Nanobody edits at the surface of an AfsR/SARP family regulator

The starting design is a 122-residue nanobody that sits against an AfsR/SARP family transcriptional regulator from Micromonospora echinofusca, mainly through CDR2 and CDR3. All complexes described here are models, and all binding outcomes are predictions drawn from them, not measurements.

Target sequence: MEDRLEAELACGRHREITPELEILTATEPLRERLCHQFMLALYRSGRQVDALRVYRRTREALIDGLGLEPGRSLQELQHRILEHDTKIQVPALVG

Starting binder: QVQLVESGGGLVQPGGSLRLSCAASGFTLSDAGMGWYRQAPGKQRELVARFLNGGRTKYADSVKGRFTISGDNAKNTVYLQMNSLKPEDTAVYYCNAVLVDEDGYYSPDQYWGQGTQVTVSS

Predicted complex (target, then binder):
Amino acid sequence: MEDRLEAELACGRHREITPELEILTATEPLRERLCHQFMLALYRSGRQVDALRVYRRTREALIDGLGLEPGRSLQELQHRILEHDTKIQVPALVG
Amino acid sequence: QVQLVESGGGLVQPGGSLRLSCAASGFTLSDAGMGWYRQAPGKQRELVARFLNGGRTKYADSVKGRFTISGDNAKNTVYLQMNSLKPEDTAVYYCNAVLVDEDGYYSPDQYWGQGTQVTVSS
Repeated sequence: MEDRLEAELACGRHREITPELEILTATEPLRERLCHQFMLALYRSGRQVDALRVYRRTREALIDGLGLEPGRSLQELQHRILEHDTKIQVPALVG
Repeated sequence: QVQLVESGGGLVQPGGSLRLSCAASGFTLSDAGMGWYRQAPGKQRELVARFLNGGRTKYADSVKGRFTISGDNAKNTVYLQMNSLKPEDTAVYYCNAVLVDEDGYYSPDQYWGQGTQVTVSS
């Protein structure tokens, strides 16, 4: 599942898998790789505010469920999205 | 198999100290988020102290300045030093582990020890 979604992201299919990722992350909010994939799909669709909301929701779920802040990879993605927030270009639709 | 074994609980007077130990097996401490929780009778289990990313730690407000979490990688053991104990600290204390993979994602699965009783008599 996650490996297929990763491959679809690599092929530029972020808009097509966003509805699936929304359902998956709502069902399994503690699966950080799914949340990472959802954030990335949203960001590449020009929806960085929504991506940051997913991060906050996931962080709250992790704290409530596991007592932990998000793992390194999820934090790095959040930081990258924030660093581009003031100079954001919509991710290019390059084929 | 993942196992967590707590020890070091007991009966102490208010103001006393205890050191809890959690011996871990089946994984290396560096591959996990380790923490301590406690549960008093009739109450929800609550976080006491936890290791976070980058060597940082988190404490419940009620124990800050009194409790210290530490680890010994050579012994694969996590400790909770509890000083200035109060009757409100009476609870069963549980060790908790959440494993992290090489990609930096936590598993949603949690592992718990059997717990060790701490009783602070008034």

Numbering is sequential along each chain, not by an antibody scheme. CDR2 lies along the target stretch from Leu66 to Pro70, which is mostly loop, while CDR3 spans that stretch and the helical residues Glu32, Arg33, His36 and Ser73. Edited residues are always the binder's. Each trial modifies the best design so far, called the reference.

The first trial changes aspartate 31 to asparagine, leucine 52 to alanine and lysine 58 to arginine. Asp31 has no stable contact, Leu52 rests on target Glu69, and Lys58 grazes target Ile63. The binder bearing these edits is predicted to underperform the reference. Arg58 reaches target Gly67 and Asn31 stays free, but Ala52 only brushes Leu68, so lost packing on Glu69 may contribute.

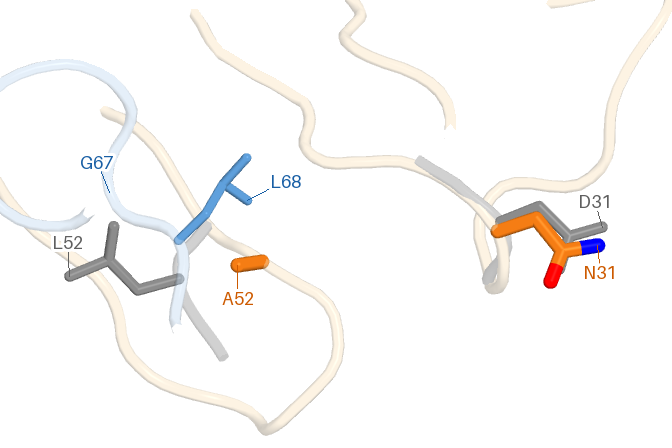
Leucine 52 to alanine and aspartate 31 to asparagine, with target Gly67 and Leu68; old side chains are gray, new ones orange and target residues blue. Throughout, dashed lines are the polar contacts of just the one model drawn; only those that persist from model to model count as bonds in the text.

The second trial changes tyrosine 105 to asparagine, replacing a ring that lies against target Glu32, Arg33, His36 and Ser73. Predicted affinity falls sharply. The model cannot place the binder reliably, suggesting that a small amide cannot cover this broad patch.

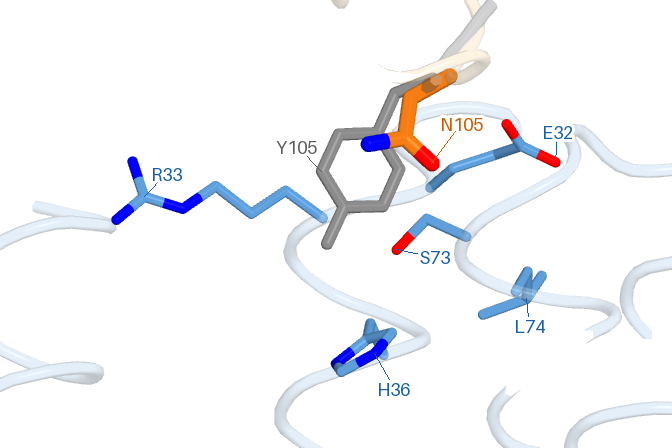
Tyrosine 105 to asparagine, with target Glu32, Arg33, His36 and Ser73.

The third trial combines lysine 58 to isoleucine with glycine 104 to tryptophan. Lys58 is marginal, while Gly104 hydrogen-bonds to target Arg72, backbone to backbone. The computed binding is greatly weakened. No dependable pose emerges; an indole may crowd the backbone pairing, though neither edit is isolated.

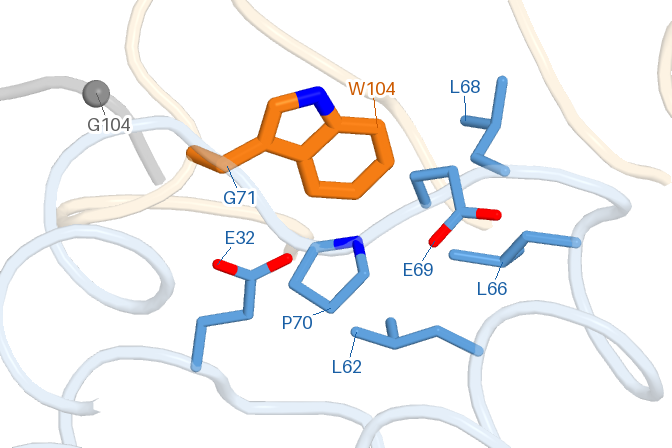
Glycine 104 to tryptophan, with target Glu32, Leu66 and Leu68 to Gly71.

The fourth trial changes tyrosine 105 to tryptophan, tyrosine 106 to phenylalanine and glutamine 110 to glutamate. Beside the Tyr105 patch, Tyr106 covers target Glu32, Leu68, Pro70 and Gly71, its backbone bonding to Glu32, and Gln110 touches target Leu66. Binding after these edits is predicted to be far worse than that of the reference. The pose is uncertain, and excess bulk at 105 or charge beside Leu66 could be responsible.

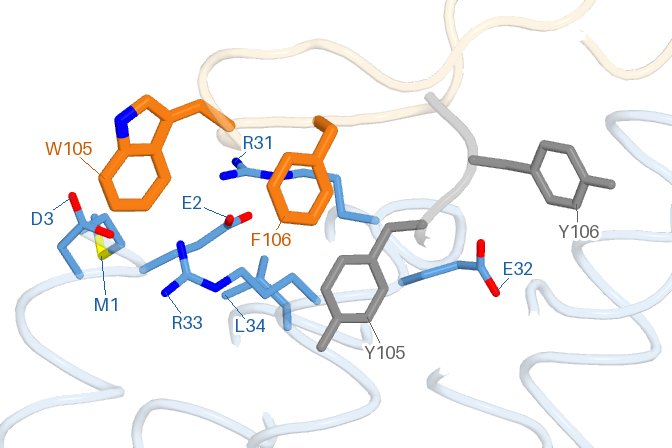
Tyrosine 106 to phenylalanine and tyrosine 105 to tryptophan, overlaid on the earlier pose, with target Met1 to Asp3 and Arg31 to Leu34.

The fifth trial changes proline 108, which rests on target Leu30, to valine. This binder is expected to fall far short of the reference. It has no settled pose, perhaps because β-branched valine distorts CDR3.

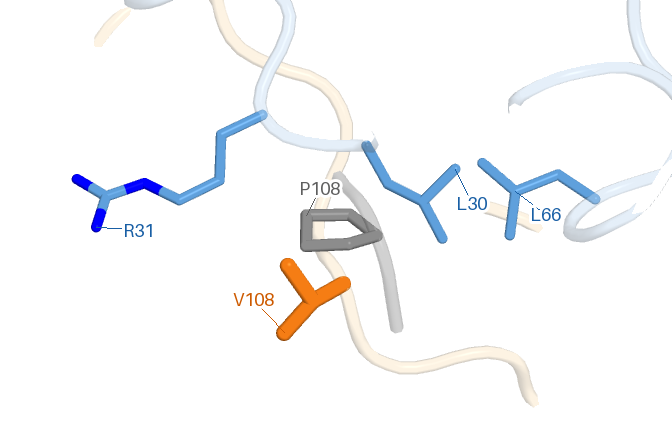
Proline 108 to valine, overlaid on the earlier pose, with target Leu30, Arg31 and Leu66.

The sixth trial changes glycine 33 to alanine, asparagine 53 to leucine and tyrosine 105 to leucine. Gly33 skims target Leu68, Asn53 bonds to the backbone of target Pro70, and Tyr105 covers its helical patch. Predicted affinity goes down. Placement is unreliable, and losing either the ring or the polar amide could matter.

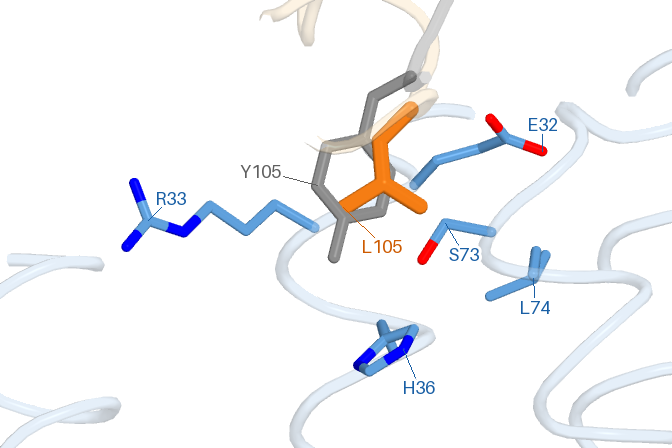
Tyrosine 105 to leucine, with target Glu32, Arg33, His36 and Ser73.

The seventh trial changes leucine 52, the contact with target Glu69, to serine. The modeled binding is much weakened. No clear pose is found, and serine, like alanine, is probably too short to cover Glu69.

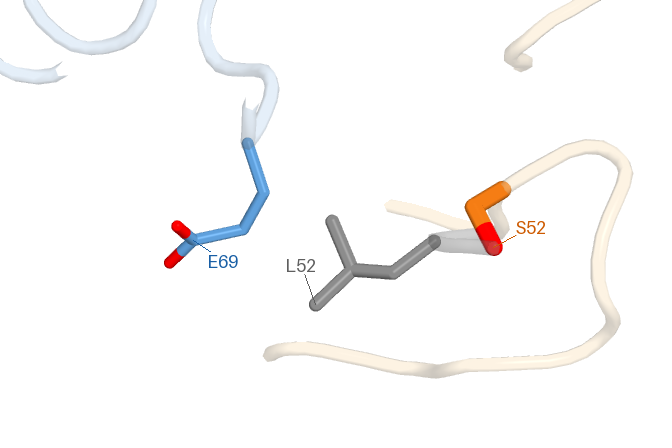
Leucine 52 to serine, overlaid on the earlier pose, with target Glu69.

The eighth trial changes phenylalanine 51 to leucine, glycine 104 to isoleucine and tyrosine 105 to asparagine. Phe51 grazes target Leu68, and the other two meet the target around Arg72 and Arg33. Predicted binding is far poorer than the reference's. The pose is unresolved, and Asn105, harmful by itself, could suffice to explain this.

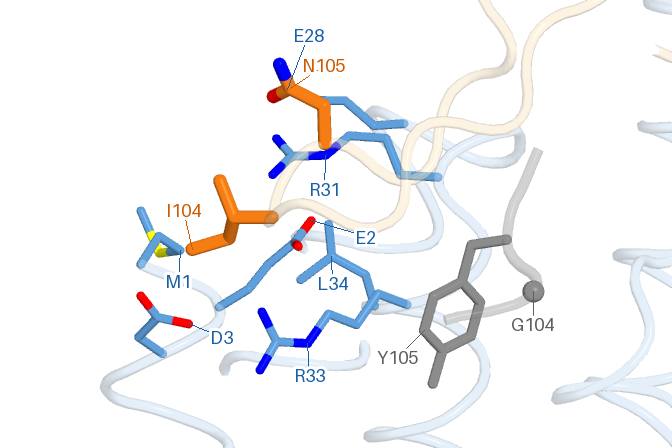
Tyrosine 105 to asparagine and glycine 104 to isoleucine, overlaid on the earlier pose, with target Met1 to Asp3, Arg31 and Arg33.

The ninth trial changes arginine 50 and valine 98, both to tryptophan. Arg50 bonds to the backbone of target Leu66 and lies along Gly67 and Leu68, while Val98 touches both leucines. The variant is predicted to underperform the reference badly. It cannot be positioned reliably, plausibly because the indoles overfill this space and Arg50's bond is forfeited.

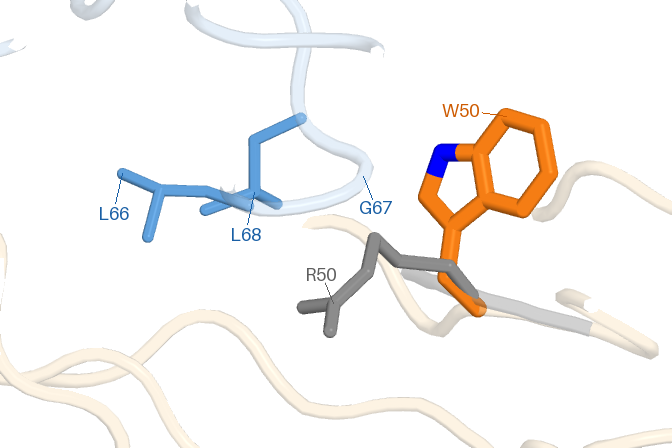
Arginine 50 to tryptophan, overlaid on the earlier pose, with target Leu66, Gly67 and Leu68.

The tenth trial pairs leucine 52 to glutamine with tyrosine 105 to phenylalanine, at the contacts with target Glu69 and the helical patch. Predicted affinity rises sharply, and this design becomes the reference. Gln52 packs against Leu68 and Glu69 and bonds to the Glu69 backbone, while Phe105 keeps the tyrosine's contacts. Binder Asp101 and Asp103 gain salt bridges to target Arg33, although binder Asn53 loses its bond. Glutamine seemingly offers both reach and polarity, but the credit cannot be divided.

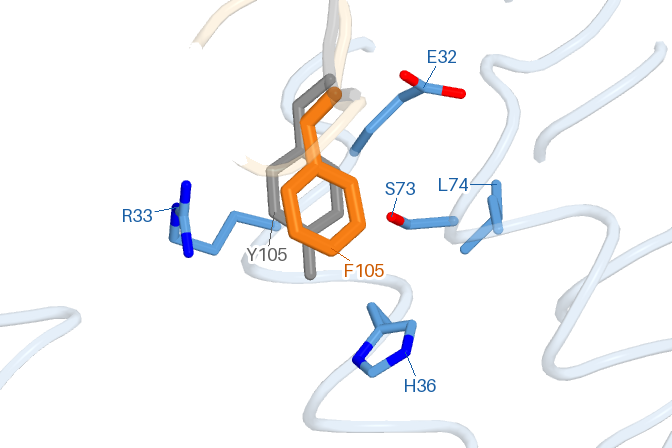
Tyrosine 105 to phenylalanine, with target Glu32, Arg33, His36 and Ser73.

The eleventh trial changes valine 98, lying against target Leu66 and Leu68, to isoleucine. The computed binding improves, and the edit is kept. Ile98 meets the same leucines, its extra carbon probably filling the space more snugly. Binder Lys58 now touches target Gly67, while binder Pro108 leaves target Leu30.

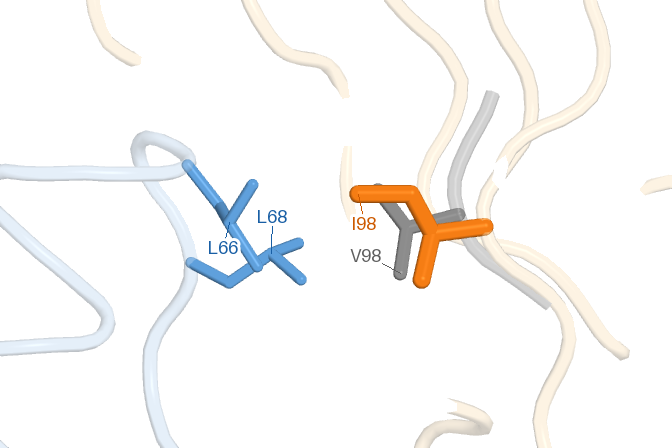
Valine 98 to isoleucine, with target Leu66 and Leu68.

The twelfth trial changes glutamate 102, whose backbone bonds to target Arg72, to proline. Predicted binding is on par with that of the reference, which stands. Pro102 only skims Arg72, so the bond appears dispensable.

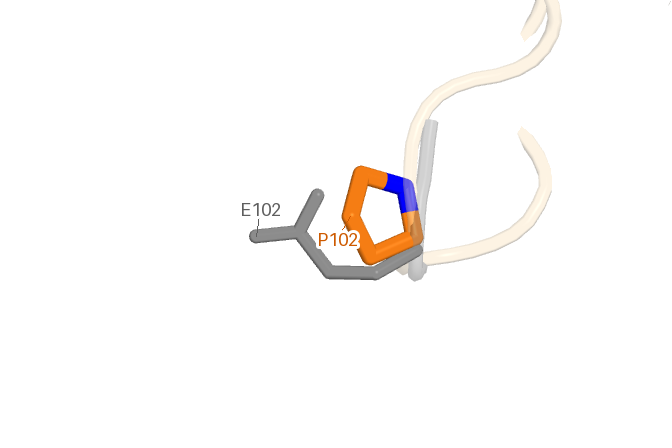
Glutamate 102 to proline, with no target residue near enough to draw.

The thirteenth trial changes aspartate 101 and glycine 104, both to glutamate. Asp101 pairs with target Arg33, and Gly104 now bonds to the backbones of target Arg72 and Ser73. This binder is expected to perform far below the reference. Its pose is doubtful; a side chain at 104 may obstruct the close approach, or the longer acid at 101 may fit poorly.

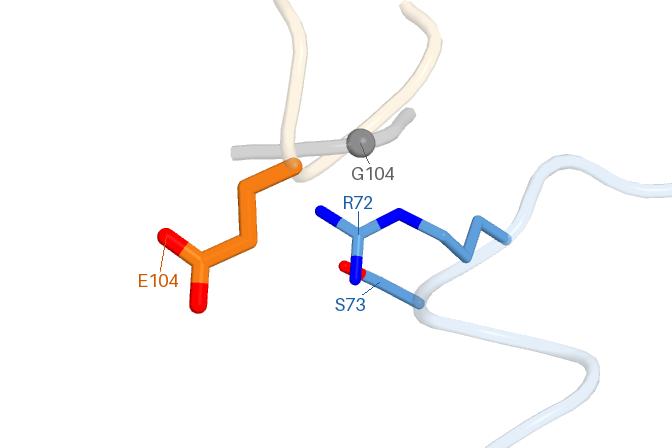
Glycine 104 to glutamate, with target Arg72 and Ser73.

The fourteenth trial changes only glycine 104 to proline, at the same backbone pairing. Predicted affinity drops steeply. No trustworthy pose results. Proline lacks an amide hydrogen and restricts the backbone, and the results at 104 together suggest a need for glycine's smallness or flexibility.

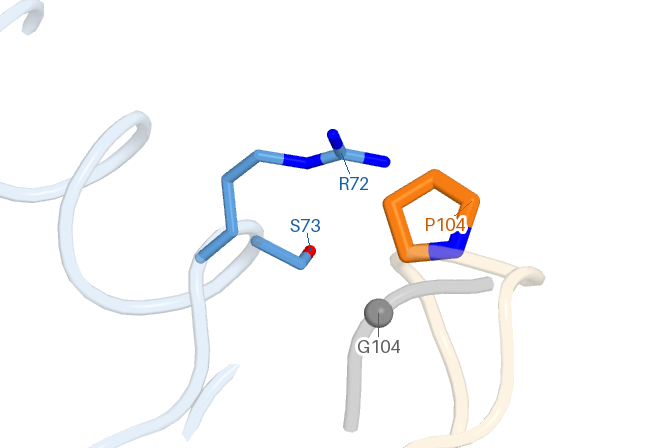
Glycine 104 to proline, with target Arg72 and Ser73.

The fifteenth trial changes arginine 56 to histidine, isoleucine 98 to valine and aspartate 101 to glutamine. Arg56 forms a salt bridge with target Glu69, Ile98 touches target Leu66 and Leu68, and Asp101 pairs with target Arg33. The modeled binding is greatly weakened. His56 keeps only packing, Val98 loses Leu66, and both Gln101 and binder Asp103 disengage from Arg33. Lost charge pairing probably compounds looser packing.

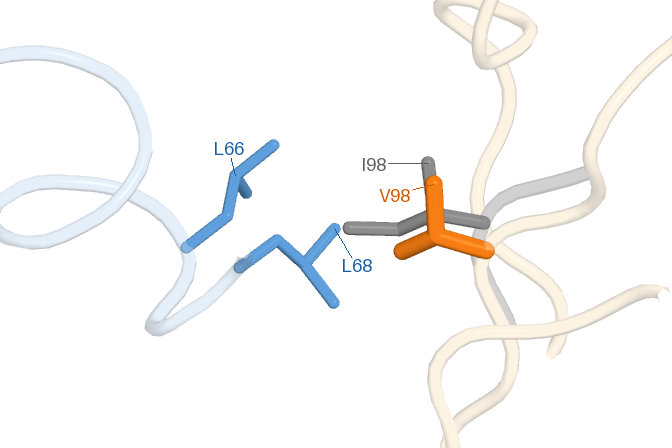
Isoleucine 98 to valine, with target Leu66 and Leu68.

The sixteenth trial changes arginine 56 to lysine and phenylalanine 105 to isoleucine, at the Glu69 salt bridge and the helical patch of the target. Binding is predicted to be worse than the reference's. Lys56 hardly reaches Glu69 and Ile105 misses His36, suggesting that charge or hydrophobicity needs the appropriate shape.

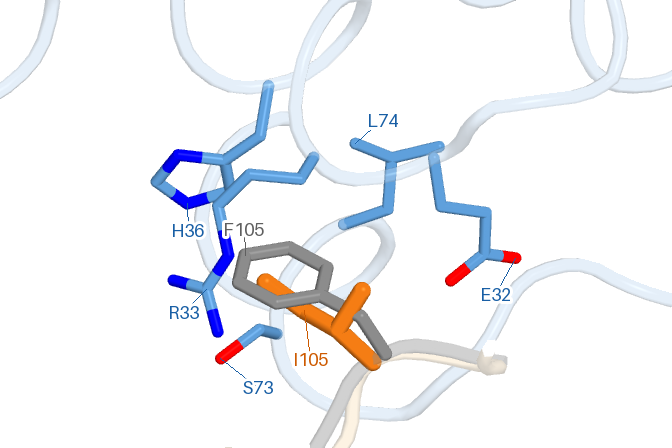
Phenylalanine 105 to isoleucine, with target Glu32, Arg33, His36 and Ser73.

The seventeenth trial changes lysine 58 to tyrosine, valine 100 to glutamine and proline 108 to leucine. These residues currently touch target Gly67, Arg72 (faintly) and Arg31, respectively. The variant is predicted to outperform the reference and replaces it. Tyr58 rests on Gly67, Gln100 bonds to the Arg72 backbone, and Leu108 reaches target Leu30, possibly because it extends further than valine. Binder Leu47 gains target Leu66, although binder Arg56 nears the like-charged target Arg59. No single edit can be credited.

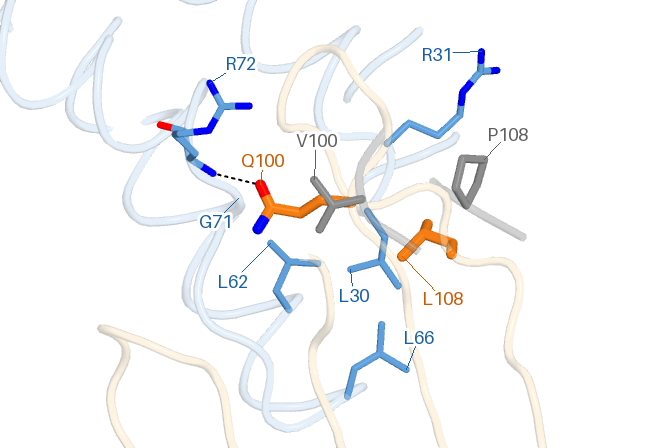
Proline 108 to leucine and valine 100 to glutamine, with target Leu30, Arg31, Leu66 and Arg72.

The eighteenth trial changes tyrosine 106, covering target Glu32, Leu68, Pro70 and Gly71, to phenylalanine. Predicted affinity is essentially flat, and the reference stands. Phe106 retains these contacts and the backbone bond to Glu32, though binder Gln52 loses target Leu68. The hydroxyl thus seems unnecessary, and the fourth trial's loss probably arose from its other edits.

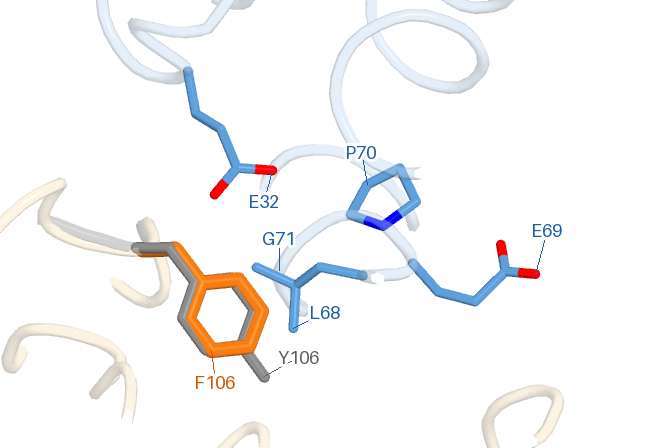
Tyrosine 106 to phenylalanine, with target Glu32 and Leu68 to Gly71.

The best design comes from the seventeenth trial and carries Gln52, Tyr58, Ile98, Gln100, Phe105 and Leu108. Its interface is modeled confidently, and it is predicted to bind far better than the starting design.

Final binder: QVQLVESGGGLVQPGGSLRLSCAASGFTLSDAGMGWYRQAPGKQRELVARFQNGGRTYYADSVKGRFTISGDNAKNTVYLQMNSLKPEDTAVYYCNAILQDEDGFYSLDQYWGQGTQVTVSS

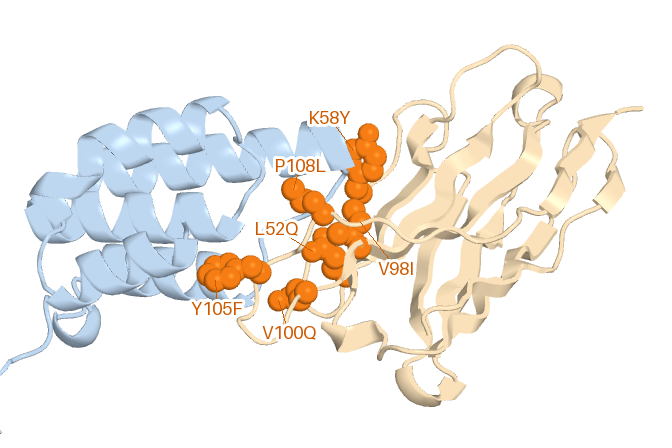
The final complex, with the target pale blue, the binder pale orange and the changed side chains as orange spheres.

For this target, the predictions favor a CDR3 with glycine at 104 against the Arg72 and Ser73 backbone, phenylalanine at 105 on the helical patch, and tyrosine or phenylalanine at 106. Aspartates at 101 and 103 complement target Arg33, and isoleucine at 98 suits target Leu66 and Leu68. In CDR2, long polar side chains (Arg50, Gln52 and Arg56) serve the target stretch from Leu66 to Glu69, while Tyr58, Gln100 and Leu108 are favored as a set. The predictions argue against replacing Gly104, shortening residue 52, removing the ring at 105, placing valine at 108, introducing tryptophans at 50 and 98 together, or giving up the charge pairing with target Arg33.